The target was an outer membrane protein from Alloprevotella, or possibly one domain of it. The binding site lay on its helices, where a run of hydrophobic side chains was bordered by polar and charged ones.

Target sequence: MKRTILIVLLTLLYVGTSRAQSGIRYGYIHYNALLRELPEYAEAEAQYKALRKKYAAETEYNEMSFKRLFAEYLQGQKEFTQNILLKRQRDLQEEMEKSLAFRQAADSLLAKAQTDLRAPAYRRLNSVLQAVGNERGYELIINLDERNFPFFNPRYAEDATPYVRERLKH

Starting 65-residue minibinder: MSEKVVREIAELADENIDIIIENKDKPLASIIYQIFDGMEPYVEDKKLKKLIKKLKKELKKLINQ

The predicted pose of the binder on its target:
């Protein structure tokens, strides 16, 4: 009976002491701010900007080609034979369709390319967040960019930004 | 299409709209209408947008004859 009471009391002390010693349970960060600090993100944005510029140049080339064909058609409308007019109408239709199709495809390809180019930065930041969470013993890392956590107790939470930044320096 | 190039196309179409209508050039009218219809939501200049709407109305009337 005395040994059983002592074991129960020591167990209660251990539980109470353990909770007092583990005060921090959560880390918080601004995910997008950290993401924009990565060199992989800057490289992704630079490559995306360069790619977007190349597609914009091709789009402008197609538009200028159509404008030239249109101006030539208007200028020669009274002098062309019917067969030449029909051919030139088809050329205008084809150039317009090519230009619109290219723009539509370019918009889709640029969106996919941006996602693909950013992926290494996301993978690295997510890997670092996993490591920091394990090292600090966090139960969760809260992203303050999102309003999904209207309350958390600040006594059990800390700003994890310094720990994340230190690991990103490698 | 850039707003600059759309403006240039619209100005050419406006300068020649009477000839396009007189010649009953429905294929050309349809081509120009498609360009304006596709680009109108992306035009920011209110004056250019009004011109495009005017031209679309005239071109559509010809197309539907």
């Amino acid at each position: 009976m005395k040994r059983t009471i002592l074991i129960v009391l020591l167990t209660l002390l251990y539980v109470g002491t353990s909770r007092a010693q583990s005060g921090i349970r959560y880390g918080y960060i601004h995910y997008n701010a950290l993401l924009r600090e990565l060199p992989e993100y800057a490289e992704a944005e630079a490559q995306y900007k360069a790619l977007r510029k190349k597609y914009a140049a091709e789009t402008e080339y197609n538009e200028m080609s159509f404008k030239r064909l249109f101006a030539e058609y208007l200028q020669g409308q009274k002098e062309f034979t019917q067969n030449i007019l029909l051919k030139r109408q088809r050329d205008l239709q084809e150039e317009m369709e090519k230009s619109l199709a290219f723009r539509q495809a370019a918009d889709s390809l640029l969106a996919k390319a941006q996602t693909d180019l950013r992926a290494p930065a996301y993978r690295r930041l997510n890997s670092v967040l996993q490591a920091v969470g394990n090292e600090r013993g966090y139960e969760l890392i809260i992203n303050l960019d999102e309003r999904n956590f209207p309350f958390f107790n600040p006594r059990y939470a800390e700003d994890a930004t310094p720990y994340v930044r230190e690991r990103l320096k490698h | 299409m850039s707003e600059k190039v759309v403006r240039e196309i619209a100005e050419l179409a406006d300068e020649n709209i009477d000839i396009i209508i007189e010649n009953k050039d429905k294929p050309l009218a349809s081509i120009i209408y498609q360009i304006f219809d596709g680009m109108e939501p992306y035009v920011e200049d209110k004056k250019l947008k009004k011109l495009i709407k005017k031209l679309k109305k005239e071109l559509k009337k010809l197309i539907n004859q």

The structures and effects described here are a model's predictions, plausible but unverified by experiment.

At the start, the binder's first helix laid I9, L12, N16 and I20 along the target's F66, F70, A71 and L74. Its second helix brought L28, I31, I32 and I35 against the target's F66, F70, Y73, L92 and M96. Each round changed one residue in the current lead, the best design up to that point.

## Round 1: I9M

With I9M introduced, what we saw was looser predicted binding. In the binder's first helix, I9 had rested against the target's F66 and F70. With methionine, no reliable bound structure emerged, so its contacts could not be read. The starting design remained the current lead.

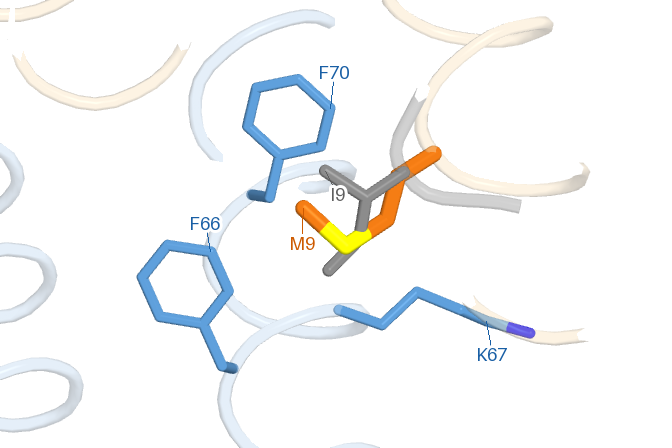
I9M beside the target's F66, K67 and F70, with the old side chain gray, the new one orange and target residues blue. The close-ups each come from a single predicted structure, whose polar contacts are dashed; the description keeps to bonds found in a majority of the models.

## Round 2: I19E

Adding I19E to the binder made predicted binding much tighter. The first-helix isoleucine had only grazed the target's Q77, whereas glutamate lay against both Q77 and K78. A polar side chain probably suited this polar patch better. Elsewhere, binder I32 reached target F66, while binder D25 lost its hydrogen bond to Q77. This design became the current lead.

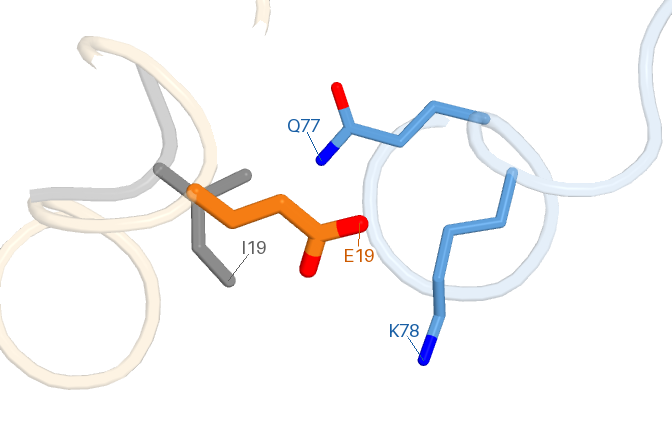
I19E with the target's Q77 and K78.

## Round 3: I9Y

What happened to predicted binding with I9Y was that it fell sharply. The binder's I9 had been nestled among the target's F66, K67 and F70, and tyrosine left no dependable docked arrangement. Its ring may have been too bulky for that space. Isoleucine stayed.

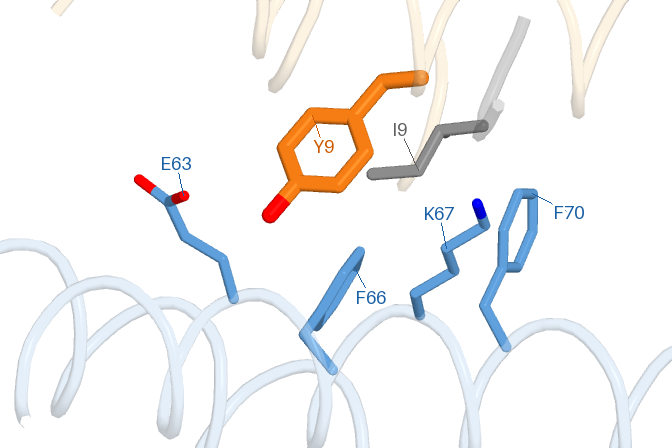
I9Y among the target's E63, F66, K67 and F70.

## Round 4: E19N

The binder was changed by E19N, with no net effect on predicted binding. Asparagine gave up glutamate's packing on the target's Q77 and merely brushed K78, while binder D25 regained its hydrogen bond to Q77. The earlier gain may therefore have owed more to replacing isoleucine with something polar than to adding charge. The current lead kept E19.

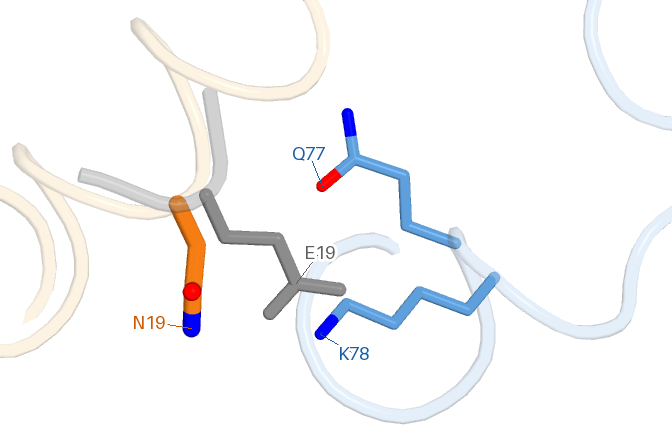
E19N with the target's Q77 and K78.

## Round 5: I9M

When I9M was introduced again, now alongside E19, we saw much looser predicted binding. Methionine still met the target's F66 and F70 but no longer K67. Binder A13 and L28 also lost touch with F70, and I31 with F66. Compact, branched isoleucine seemed to seat both helices better than a long, flexible chain did, and it was retained.

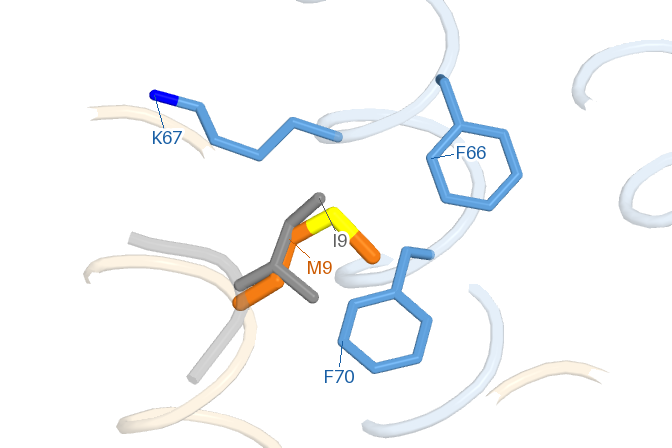
I9M against the target's F66, K67 and F70.

## Round 6: V5S

Adding V5S made no real difference to predicted binding. Early in the binder's first helix, valine had leaned on the target's E63, and serine kept that contact while adding a hydrogen bond. Binder L12 also reached target L74, and E19 formed a salt bridge with K78. These additions brought no clear benefit, and valine stayed.

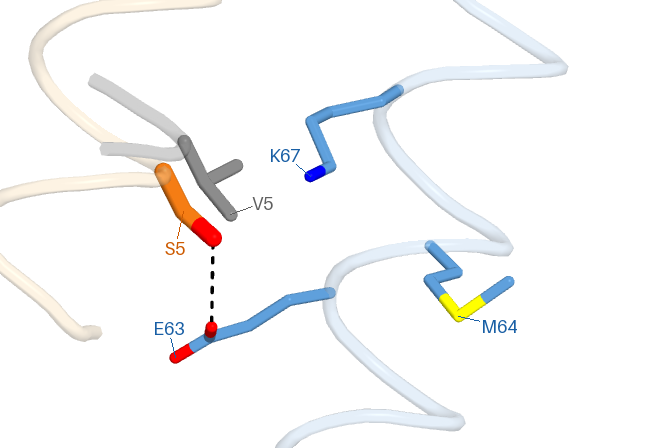
V5S near the target's E63, M64 and K67.

## Round 7: N16I

With N16I, predicted binding went down steeply. The binder's N16 had sat against the target's L74, seemingly a natural partner for isoleucine, yet the variant could not be placed on the target with any confidence. Crowding was one possibility, though no contacts were available to confirm it. The replacement was dropped.

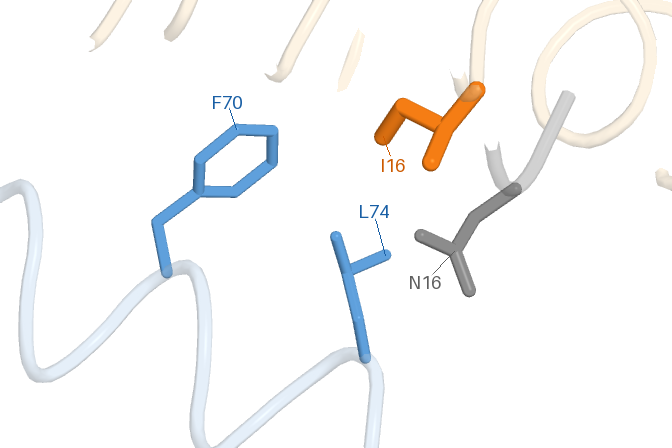
N16I beside the target's F70 and L74.

## Round 8: I35Y

The binder was changed by I35Y, and what followed was enhanced predicted binding. In the second helix, tyrosine touched the same target residues as isoleucine had, F66 and M96, perhaps covering them more fully with its broad ring.

Other contacts shifted too. Binder V5 gained the target's E60 and M64, and L12 gained L74. Meanwhile, binder M1 and S2 let go of target E63, and D25 lost its hydrogen bond to Q89. The current lead now carried E19 and Y35.

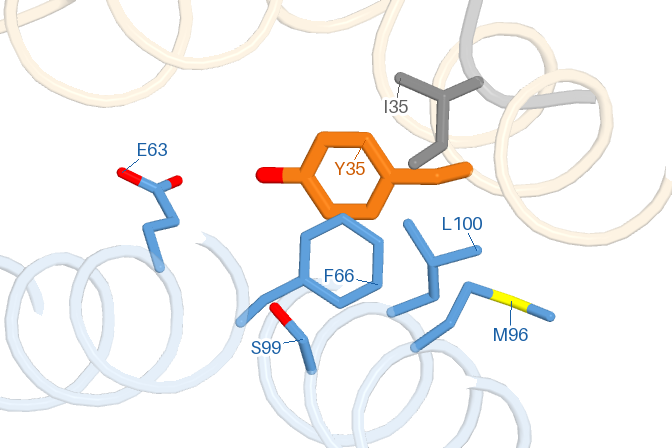
I35Y among the target's E63, F66, M96, S99 and L100.

## Round 9: V6T

When V6T was introduced, predicted binding held steady. The first-helix valine had hardly reached the target's E63, while threonine hydrogen-bonded to it. Binder I9 and Y35 also engaged E63, and Y42 hydrogen-bonded to target D107. Such bonds may do little more than replace bonds to water, and T6 was not kept.

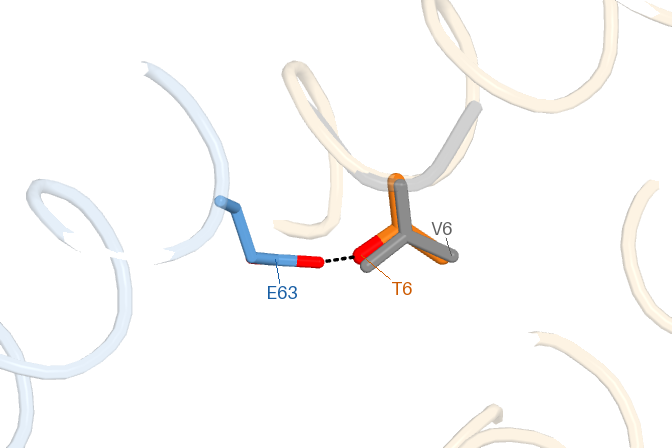
V6T next to the target's E63.

## Round 10: K46E

Adding K46E left predicted binding about the same. Neither lysine nor glutamate at this position in the binder's third helix made lasting contact with the target, which likely explained why reversing the charge mattered so little. Lysine remained.

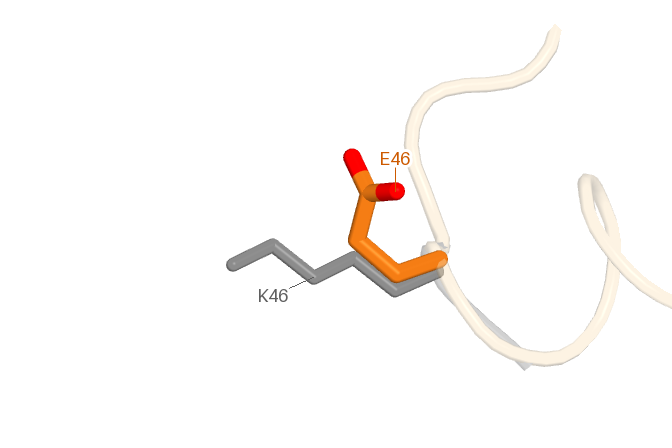
K46E, with no target residue close enough to be drawn.

## Round 11: M39I

With M39I, predicted binding stayed put. In the binder's second helix, methionine had spanned the target's E63, L100 and R103. The shorter isoleucine held only L100 and R103, suggesting that the reach to E63 was dispensable. The current lead kept methionine.

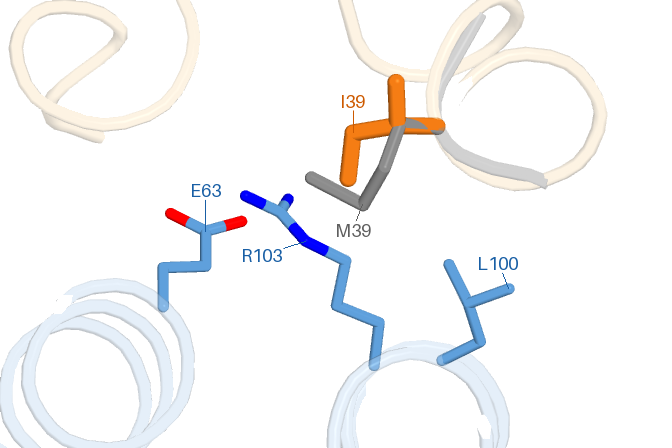
M39I with the target's E63, L100 and R103.

## Round 12: N23D

Changing the binder by N23D had no net effect on predicted binding. Near the end of the first helix, asparagine had skimmed the target's Q77, whereas aspartate formed a salt bridge with K78. A charge pair at the edge of the site was apparently worth little, and it was not adopted.

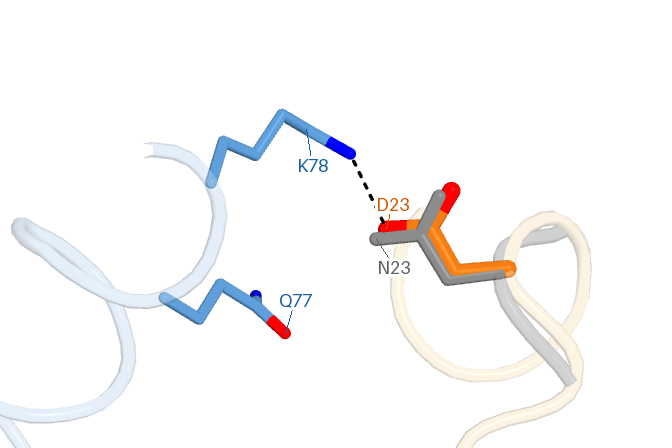
N23D near the target's Q77 and K78.

## Round 13: L28M

On introducing L28M, we saw steady predicted binding. The second-helix leucine had lain against the target's F70 and Y73, but methionine kept only Y73, and binder I31 slipped off target F66. The contacts did not explain why these losses were tolerated. Leucine stayed.

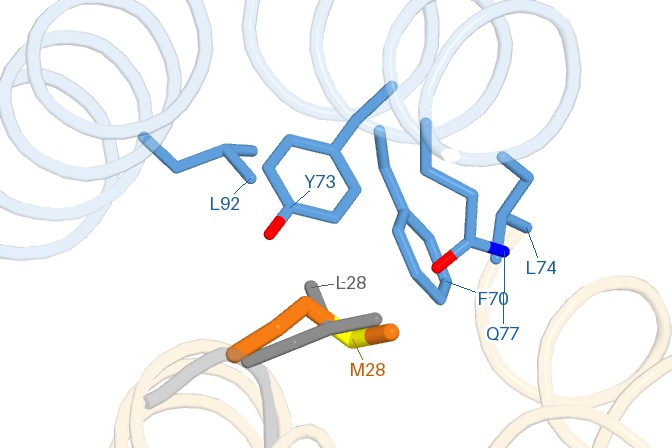
L28M among the target's F70, Y73, L74, Q77 and L92.

## Round 14: N16V

Adding N16V made predicted binding no different. Valine met the target's L74 as asparagine had, though binder I20 lost its contact there. Valine is also hydrophobic and branched, so isoleucine's extra length may have been the trouble in round 7, although that round used an earlier lead. N16 was retained.

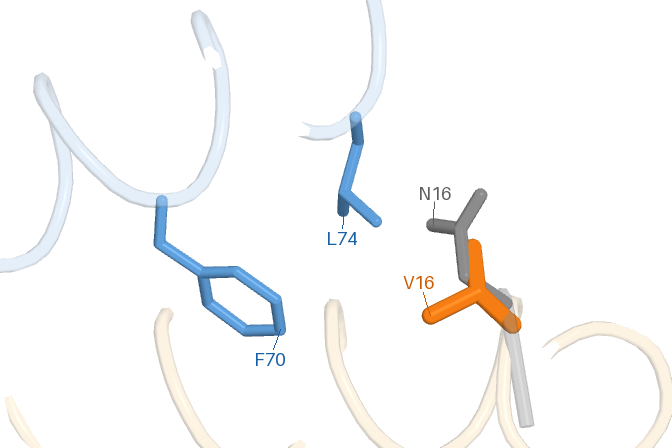
N16V beside the target's F70 and L74.

## Round 15: N16D

What happened with N16D was that predicted binding stayed level. Aspartate, nearly the same shape as asparagine, preserved the contact with the target's L74. This binder position seemed more sensitive to size than to charge or polarity. The current lead was unchanged.

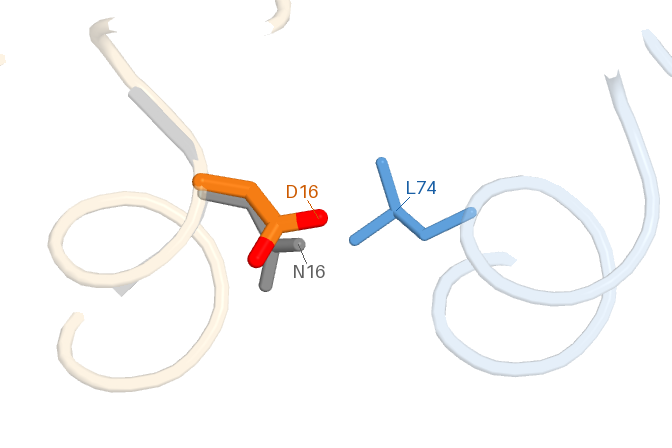
N16D against the target's L74.

## Round 16: Y42H

The binder was changed by Y42H, and no net change in predicted binding followed. Late in the second helix, both tyrosine and histidine lay against the target's R103. Flat rings often pair well with arginine, and the smaller one appeared sufficient. Tyrosine was kept.

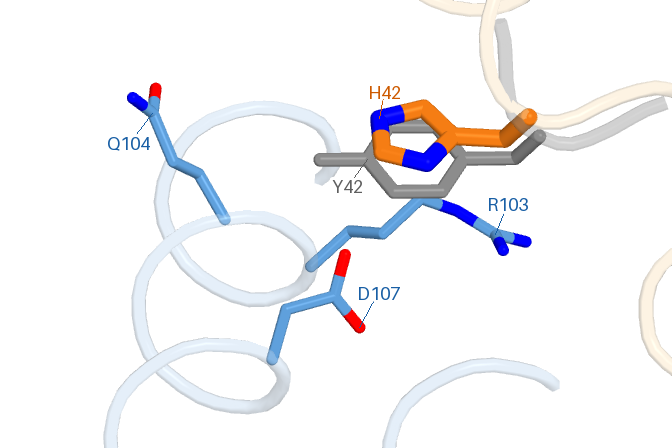
Y42H near the target's R103, Q104 and D107.

## Round 17: Y35F

With Y35F introduced, predicted binding was again steady. Phenylalanine preserved the packing on the target's F66 and M96, and binder M39 picked up target S99. Since the hydroxyl could go without cost, the ring probably accounted for the gain in round 8. The current lead kept Y35.

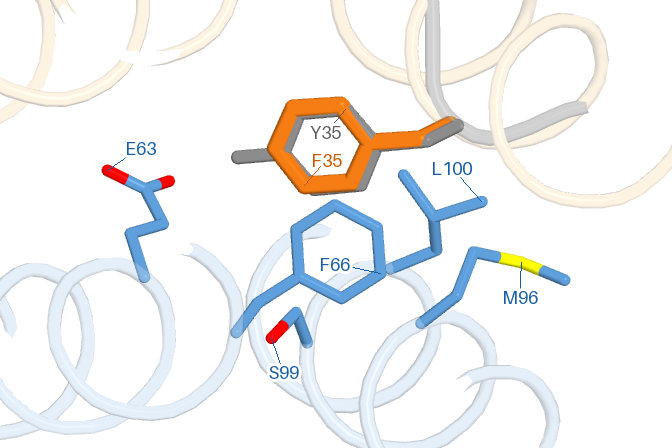
Y35F among the target's E63, F66, M96, S99 and L100.

## The resulting binder

The best design overall carried I19E and I35Y. It had a confidently modelled interface and was predicted to bind far better than the start.

Final sequence: MSEKVVREIAELADENIDEIIENKDKPLASIIYQYFDGMEPYVEDKKLKKLIKKLKKELKKLINQ

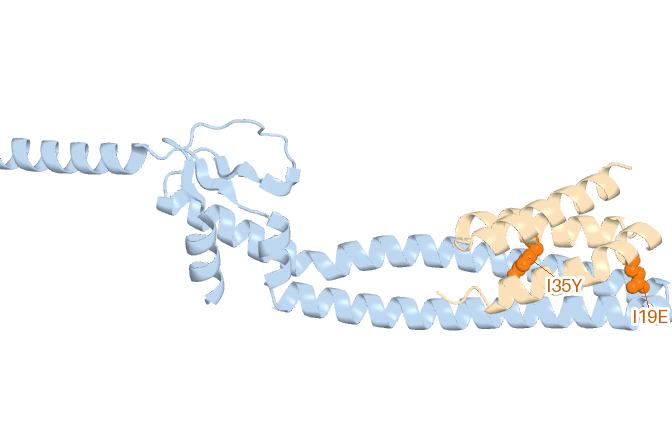
The whole final complex, with the target pale blue, the binder pale orange and the side chains that differ from the start as orange spheres.

## What this target wants

The predictions favored hydrophobic cover for the target's F66, F70, Y73, L74 and M96, supplied by binder positions 9, 12, 20, 28, 31, 32 and 35. Of these, only 9, 28 and 35 were varied. Position 9 did best with isoleucine, 28 accepted leucine or methionine, and 35 preferred an aromatic ring. Position 19, facing the target's Q77 and K78, favored a polar residue, either glutamate or asparagine. Position 16, against target L74, accepted small side chains of varied chemistry.

The choices to avoid were methionine or tyrosine at binder position 9 and isoleucine at 16 or 19. Extra hydrogen bonds and salt bridges around the target's E63 and K78 offered no clear predicted gain. The models favored a well-fitted hydrophobic center, with a polar side chain where the target itself turned polar.